The target was a gamma-glutamylcyclotransferase AIG2-like domain-containing protein from Beggiatoa.

Target sequence: MKPQEYLFVYGTLLKNMQHAMHQPITRYAEFIDTAHFQGKLYEVNGYPCAIYSPLTSEHVFGELYCLHQAEELFLLLDDYEGCSQRFPTPTEYIRQKMPVFSTTGQGVLAWIYLYNWKIHGLQRIYSGNYLHFTHQQIAV

Starting nanobody binder, numbered sequentially along the chain: QVQLVESGGGLVQPGGRLRLSCAASGFTKSYGVAQWYRQSPGTERELVAAINSAGTFTDYGDSVKGRFTISRDNAKTTVYLEMNSLKPEDTATYYCSAAPHRREYWGRGTQVTVSS

A model of the two together, with the target as the first chain:
């Protein structure tokens, strides 16, 4: 008997980032809603990283998915996120379950790839919105 | 100077076979998860196949399952797509992608045309 699993994505796996690695999500999961995680967002030289924040006013925005085949999906995503067994510890990201809140206010425990290295010197994305941040980088 | 170069495309008759190669260069470590995509004019890009970095897990789009096989040779840093029982519907530009370390790289694509 397996409990229902959820995934929250906030960076390069977002639907509108149009990265190839979003495709496994569409095959093994179903979009539920946009949502937020209580945390802080940073940029690491071309990709985002999030950490937990104890401040309820700090949000990282993203997408919430219900997983149909979590094991299969994580065989690809853990590798992509650099936290599978082939990577030396401490890995750059770790996959953890954290509370995530949908637009309806419903909270669920969802898997999130959180940054596991030091954030010293990284650029903070105060909006918590990676898609918006990348559009500003492309725009004139 | 990361680069992905597809090869092996061409014109083939229905029921024929082709083998596509995607040579990866400029990566200091594994190039990670690799995927094949295809796109015909006027359509959205479609997943064809995926393989994890170890080569222990593969997946296929529904339209090609049982006919196509993805594989990799990590010593040669090359990903392959063996295509059998080709149909006119398989006509597309085929793109290789690699996704190491939360980055995404694409090749320029190779054309496959299935026509009598």
């Amino acid at each position: 008997m397996k409990p229902q699993e959820y995934l929250f994505v906030y960076g390069t796996l977002l639907k509108n980032m149009q990265h190839a690695m979003h495709q496994p999500i569409t095959r093994y999961a179903e979009f539920i809603d946009t949502a937020h995680f209580q945390g802080k967002l940073y940029e690491v030289n071309g990709y985002p990283c999030a950490i937990y924040s104890p401040l309820t006013s700090e949000h990282v925005f993203g997408e919430l998915y219900c997983l149909h085949q979590a094991e299969e999906l994580f065989l690809l995503l853990d590798d992509y996120e650099g936290c599978s067994q082939r990577f030396p510890t401490p890995t750059e990201y770790i996959r953890q379950k954290m509370p995530v809140f949908s637009t309806t206010g419903q909270g669920v425990l969802a898997w999130i790839y959180l940054y596991n290295w030091k954030i010293h010197g990284l650029q903070r994305i105060y909006s918590g919105n990676y898609l918006h941040f990348t559009h500003q980088q492309i725009a004139v | 100077q990361v680069q992905l170069v597809e090869s092996g495309g061409g014109l083939v008759q229905p029921g024929g076979r082709l083998r596509l190669s995607c040579a990866a260069s400029g990566f200091t470590k594994s190039y990670g998860v690799a995927q094949w995509y295809r796109q015909s004019p006027g359509t959205e890009r479609e997943l064809v196949a995926a393989i994890n970095s170890a080569g222990t897990f593969t997946d296929y789009g529904d339209s090609v399952k049982g006919r196509f096989t993805i594989s990799r040779d990590n010593a040669k840093t090359t990903v392959y797509l063996e295509m059998n029982s080709l149909k006119p519907e398989d006509t597309a530009t085929y793109y290789c992608s690699a996704a190491p370390h939360r980055r995404e790289y694409w090749g320029r694509g190779t054309q496959v045309t299935v026509s009598s």

All structures and outcomes were computed, so each change in binding is a prediction rather than a measurement.

The starting nanobody served as the reference for F57Y+R102Y. Binder Phe57, in CDR2, had rested against target Glu72, Leu75 and Leu76, while binder Arg102, in CDR3, had formed a salt bridge with target Glu81 amid Tyr47, Tyr80 and Tyr93. The pair was predicted to be damaging. No reliable pose emerged, so the effect of adding a hydroxyl near the leucines could not be separated from that of removing the positive charge.

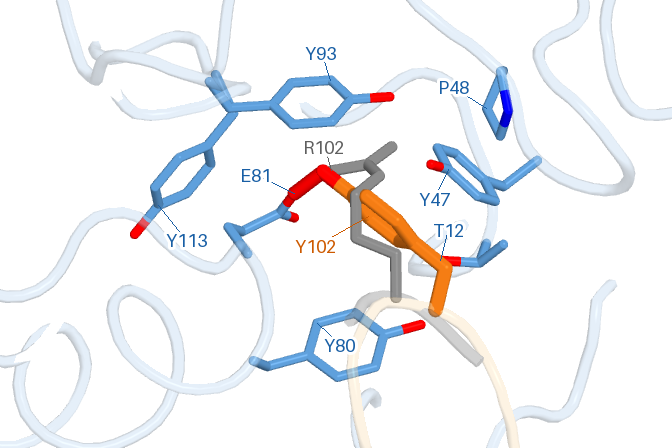
R102Y, with the old side chain in gray, the new one in orange, and target residues including Tyr47, Tyr80 and Glu81 in blue. Only one of the repeated predictions is pictured each time, with dashes for its possible hydrogen bonds; a bond that most other predictions lack is treated as absent in the text.

S97A+R102S changed two CDR3 residues: Ser97, which had only grazed target Ala20, and Arg102, with its salt bridge and tyrosine contacts. This design was predicted to be tolerated, and the reference stayed. Binder Ala97 made no lasting contact. Binder Ser102 still touched target Tyr47, kept the backbone hydrogen bond to Tyr80 and hydrogen-bonded to Glu81, suggesting that a small polar residue could do part of the arginine's work.

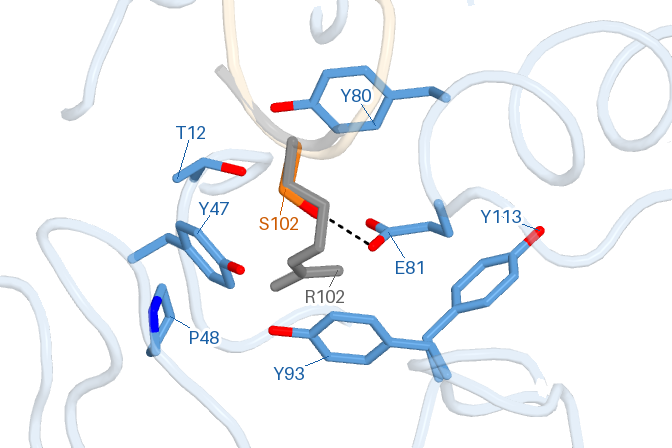
R102S among target Tyr47, Tyr80, Glu81 and Tyr93.

H101S removed a CDR3 imidazole that had leaned on target Phe87. Predicted binding was essentially unchanged, and the mutation was not kept. Binder Ser101 had no steady partner, and some packing was lost elsewhere, while binder Asp62 gained a salt bridge to target Arg27. The histidine appeared dispensable.

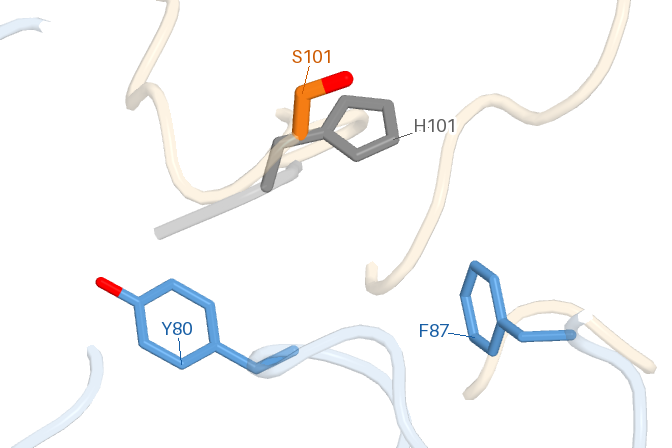
H101S beside target Tyr80 and Phe87.

In V33I+F57W, two hydrophobic binder residues grew larger. Val33, in CDR1, had touched target Met21, Leu76 and Asp79, and binder Phe57 had covered the adjoining helical surface at Glu72, Leu75 and Leu76. The combination was predicted to be severely damaging. The complex could not be modelled with confidence; crowding around target Leu76 was plausible, but neither mutation could be singled out.

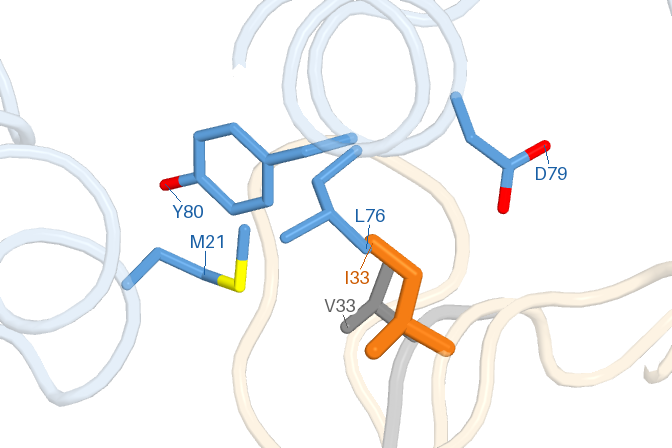
V33I with target Met21, Leu76, Asp79 and Tyr80.

V33P+D59Q altered the same valine, over target Met21 and Leu76, together with binder Asp59 in CDR2, which had formed a salt bridge with target Arg27 and a hydrogen bond with Tyr28. The prediction was of a strongly damaging change, with no dependable pose. Proline removes a backbone NH and glutamine lacks aspartate's charge, so a distorted backbone, a lost ion pair or both might have been responsible.

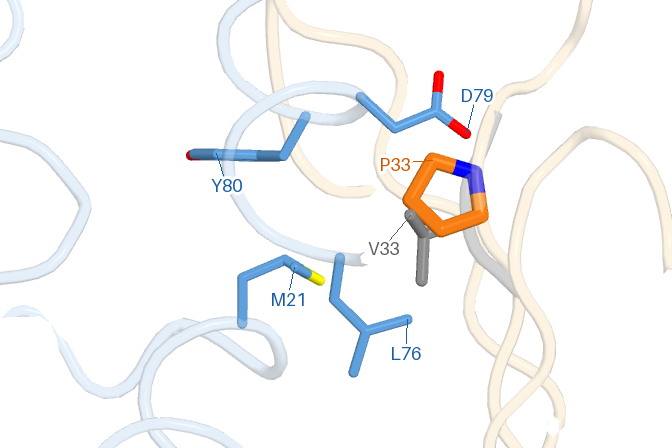
V33P laid onto the reference pose, near target Met21, Leu76 and Asp79.

V33T exchanged a methyl for a hydroxyl in the binder side chain that had met target Met21, Leu76 and Asp79. This mutation was predicted to be damaging. Thr33 retained only the contact with target Met21. Because threonine and valine are nearly the same shape, the result pointed to a need for nonpolar surface at this position.

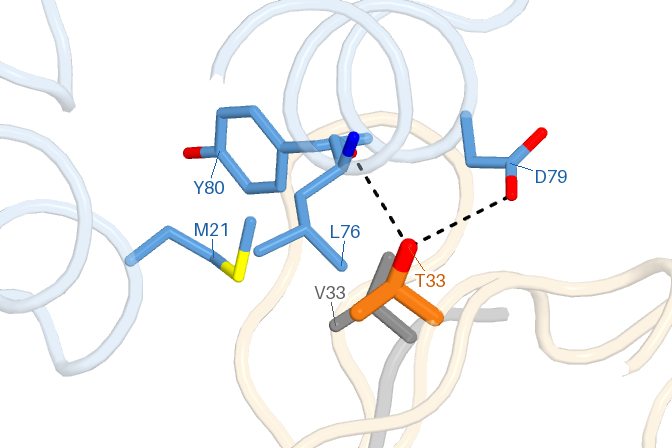
V33T facing target Met21, Leu76, Asp79 and Tyr80.

F57Y+D59T fell entirely within CDR2, where Phe57 had lain on target Glu72, Leu75 and Leu76, and Asp59 had engaged target Arg27 and Tyr28. The design was predicted to be highly damaging, and its placement on the target was uncertain. As with D59Q, the charge opposite target Arg27 was gone, but in both designs a second mutation obscured the cause.

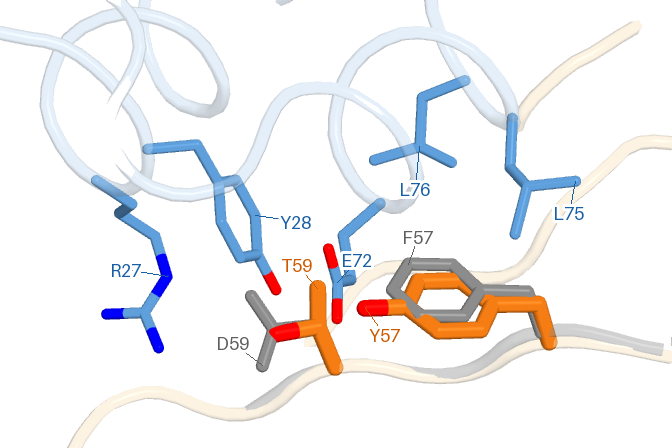
F57Y+D59T laid onto the reference pose, with target Arg27, Tyr28, Glu72, Leu75 and Leu76.

Next came S53P+R102E. Binder Ser53, in CDR2, had hydrogen-bonded to target Asp79 and Arg86, also using its backbone to reach Asp79, while binder Arg102 had paired with target Glu81. Together the mutations were predicted to be very damaging. No trustworthy contacts could be read. Proline could have removed the serine's hydrogen bonds, and glutamate could have been repelled by target Glu81.

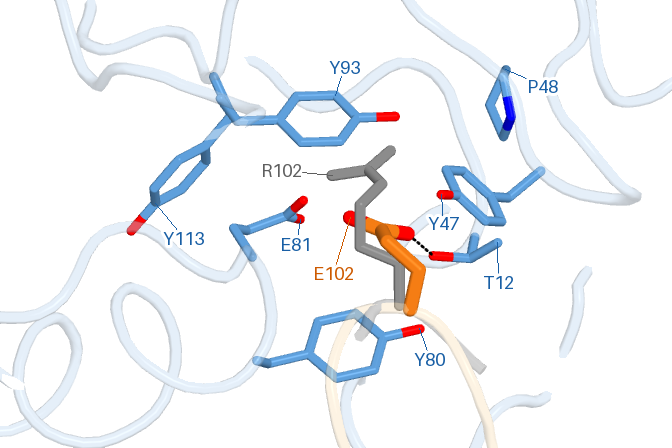
R102E near target Tyr47, Tyr80, Glu81 and Tyr93.

A99T enlarged a CDR3 alanine that had sat against target Met21 and Tyr80. It was predicted to be tolerated, without displacing the reference. Thr99 kept both neighbours and added target His19, but binder Arg102 lost its backbone bond to target Tyr80, and binder Glu104 lost its packing against target Ala20. The gain and the losses may have cancelled.

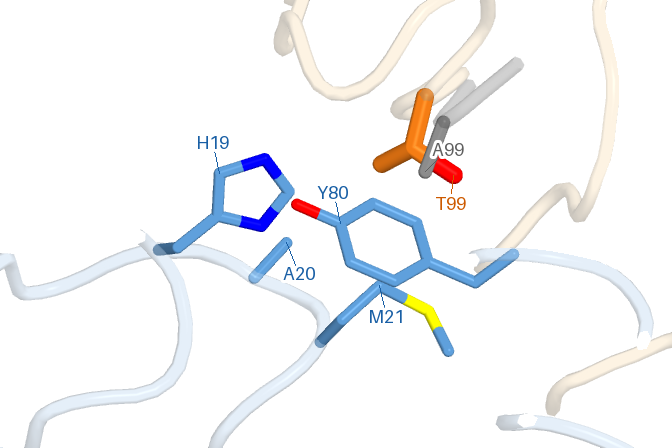
A99T with target His19, Ala20, Met21 and Tyr80.

E104D shortened a CDR3 glutamate that had lain along target His19 and Ala20 and hydrogen-bonded to the Ala20 backbone. The predicted effect was neutral, and the reference stood. Asp104 hydrogen-bonded to target His19 instead, with some packing rearranged elsewhere. The shorter acid seemed to have traded one polar partner for another.

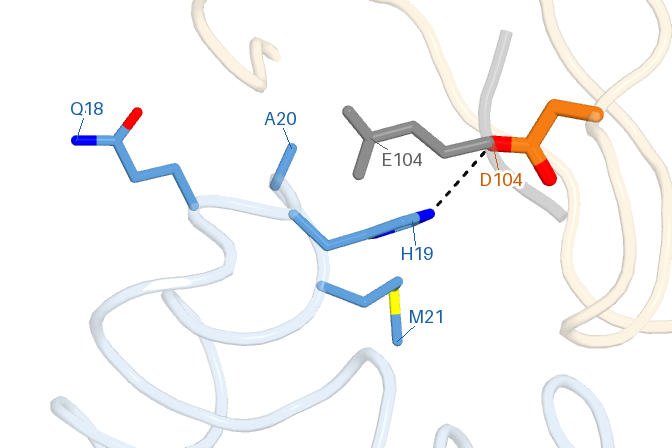
E104D next to target Gln18, His19, Ala20 and Met21.

N52F+E104N put an aromatic ring at CDR2 Asn52, which had only brushed target Leu75, Leu76 and Asp79, and a neutral amide at binder Glu104, beside target His19 and Ala20. This was predicted to be severely damaging, and no convincing pose was found. There may have been too little room for phenylalanine, although the change at position 104 could also have contributed.

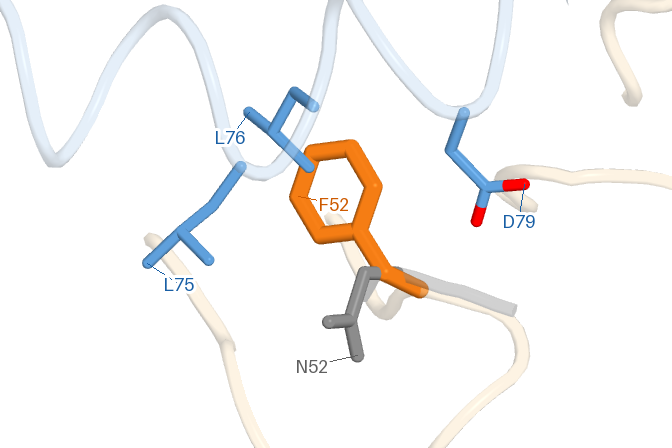
N52F laid onto the reference pose, by target Leu75, Leu76 and Asp79.

S30G+H101S combined a mutation at CDR1 Ser30, which had made only glancing contact with target Arg86, with replacement of binder His101, the neighbour of target Phe87. The design was predicted to be advantageous and became the reference. Gly30 had no steady contact, while Ser101 touched target Phe87. New hydrogen bonds joined the backbone of binder Lys29 to target Arg86, and binder Arg103 to target Tyr47, though binder Arg102 no longer packed against target Tyr80. Since H101S alone had been neutral, the gain seemed to need the glycine, by itself or with Ser101. Its backbone freedom may have let CDR1 settle toward target Arg86.

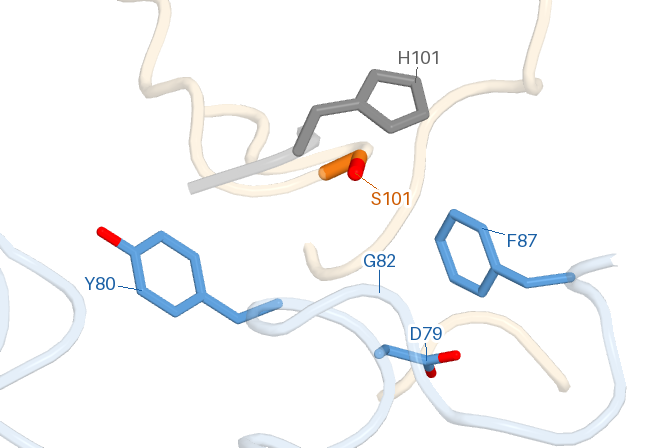
H101S with target Asp79, Tyr80, Gly82 and Phe87.

N52E+R102I was built on this new reference. Binder Asn52 had lain at the edge of target Leu75, Leu76 and Asp79, and binder Arg102 had still held its salt bridge to target Glu81. The pair was predicted to be strongly damaging. Without a reliable pose the reasons remained conjecture: an acid had been placed near target Asp79, and a branched hydrocarbon could offer Glu81 no side-chain hydrogen bond.

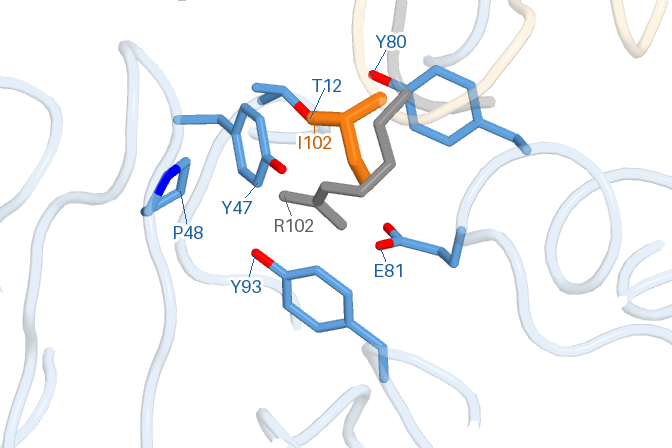
R102I among target Tyr47, Pro48, Tyr80, Glu81 and Tyr93.

E104V replaced the binder glutamate that, in this reference, had both packed against and hydrogen-bonded to target His19 and Ala20. The mutation was predicted to be damaging. Val104 preserved the packing but neither hydrogen bond, and binder Ser101 came away from target Phe87. Set beside the tolerated aspartate, this suggested that the position needed a polar, perhaps acidic, group.

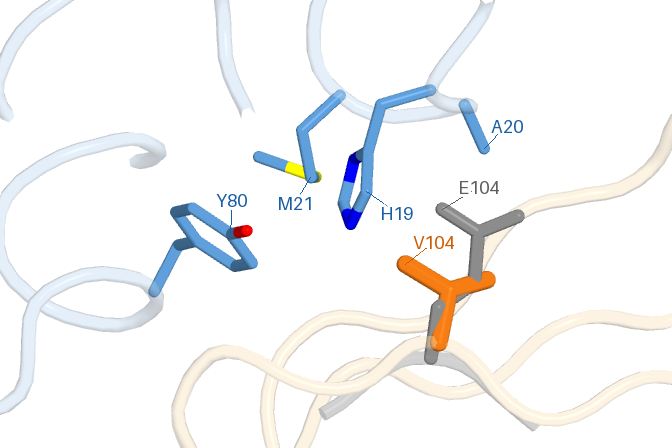
E104V against target His19, Ala20, Met21 and Tyr80.

K29G+A99G removed two binder side chains. Lys29, in CDR1, had bonded to target Arg86 through its backbone, and Ala99 had touched target Met21 and Tyr80. The design was predicted to be tolerated and was not carried forward. Gly29 kept the hydrogen bond, which required no side chain. Gly99 lost its contacts, but binder Val33 reached target Tyr80 and binder Gln35 reached target Met21, possibly compensating for the missing methyl.

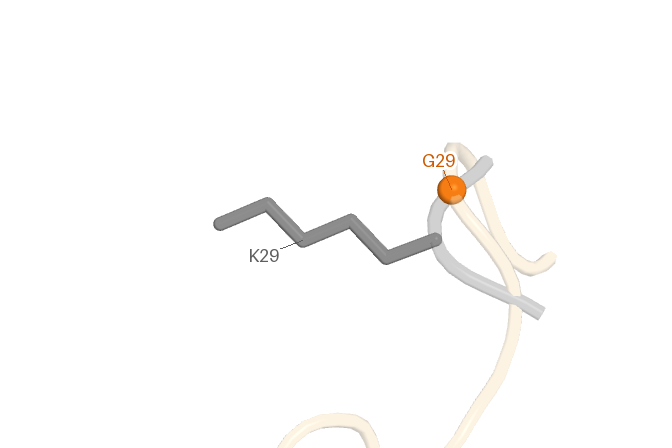
K29G, with the old binder laid onto the new pose and no target residue close enough to draw.

P100V changed a CDR3 proline whose backbone had accepted a hydrogen bond from target Arg86. It was predicted to be strongly advantageous, and this design became the reference. Val100 packed against target Phe87 in place of that bond. Binder Ser101 left Phe87 and formed a backbone-to-backbone hydrogen bond with target Tyr80, while binder Arg102 gained a hydrogen bond to target Tyr10. Removing the proline ring probably let the loop fit more closely along the target, with valine supplying a nonpolar partner for the phenyl ring.

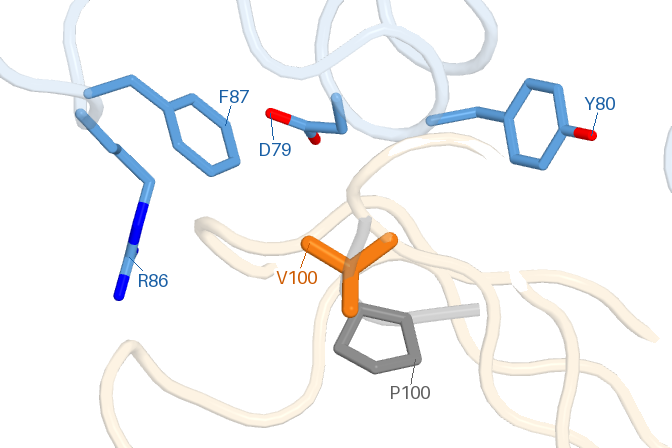
P100V near target Asp79, Tyr80, Arg86 and Phe87.

R102Y was then made alone. The binder arginine had been enclosed by target Tyr47, Tyr80 and Tyr93, with a salt bridge to Glu81 and hydrogen bonds to Tyr10, Tyr93 and the backbones of Pro48 and Tyr80. The mutation was predicted to be damaging. Tyr102 kept the packing and hydrogen-bonded to target Glu81, but the salt bridge and the other hydrogen bonds disappeared. Because serine had been tolerated in an earlier background, lost charge was perhaps not the whole explanation. The rigid ring may also have disturbed the backbone bond to target Tyr80, which serine had preserved.

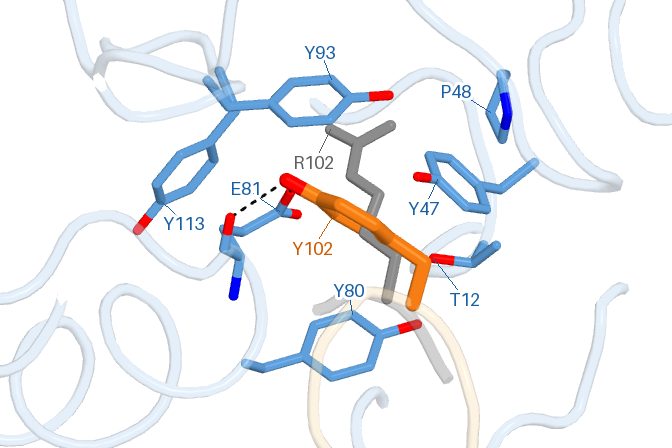
R102Y surrounded by target Tyr47, Pro48, Tyr80, Glu81 and Tyr93.

The best design overall carried S30G+P100V+H101S. It was predicted to be strongly advantageous relative to the starting nanobody, and its interface was modelled with confidence.

Final sequence: QVQLVESGGGLVQPGGRLRLSCAASGFTKGYGVAQWYRQSPGTERELVAAINSAGTFTDYGDSVKGRFTISRDNAKTTVYLEMNSLKPEDTATYYCSAAVSRREYWGRGTQVTVSS

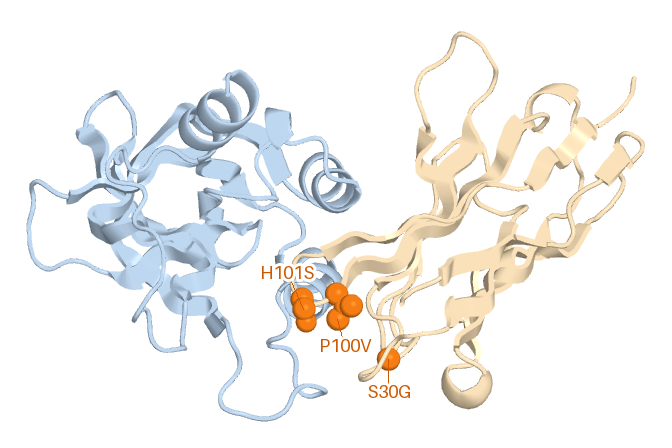
The whole final complex, with the target in pale blue, the binder in pale orange and the side chains that differ from the start as orange spheres.

Taken together, the predictions favored a binder that covered target Met21, Leu75 and Leu76 with the nonpolar side chains of Val33 and Phe57. Polar contacts flanked this patch: binder Ser53 with target Asp79, binder Asp59 with target Arg27 and Tyr28, and framework Tyr37 with the backbone of target Ala20. In CDR3 they favored valine at 100 against target Phe87, a backbone at 101 and 102 able to pair with target Tyr80, arginine at 102 toward target Glu81 (with serine tolerated in the starting background), and a hydrogen-bonding acid at 104 beside target His19 and Ala20. Glycine at binder position 30 was favored in the company of Ser101, while position 99 accepted several small residues.

The mutations most clearly disfavored in the binder were threonine at 33, tyrosine at 102 and valine at 104, each tested alone. On the weaker evidence of paired mutations, the predictions also argued against extra bulk at 33, 52 or 57, proline at 33 or 53, loss of the acid at 59, isoleucine at 102, and new acids facing target Asp79 or Glu81.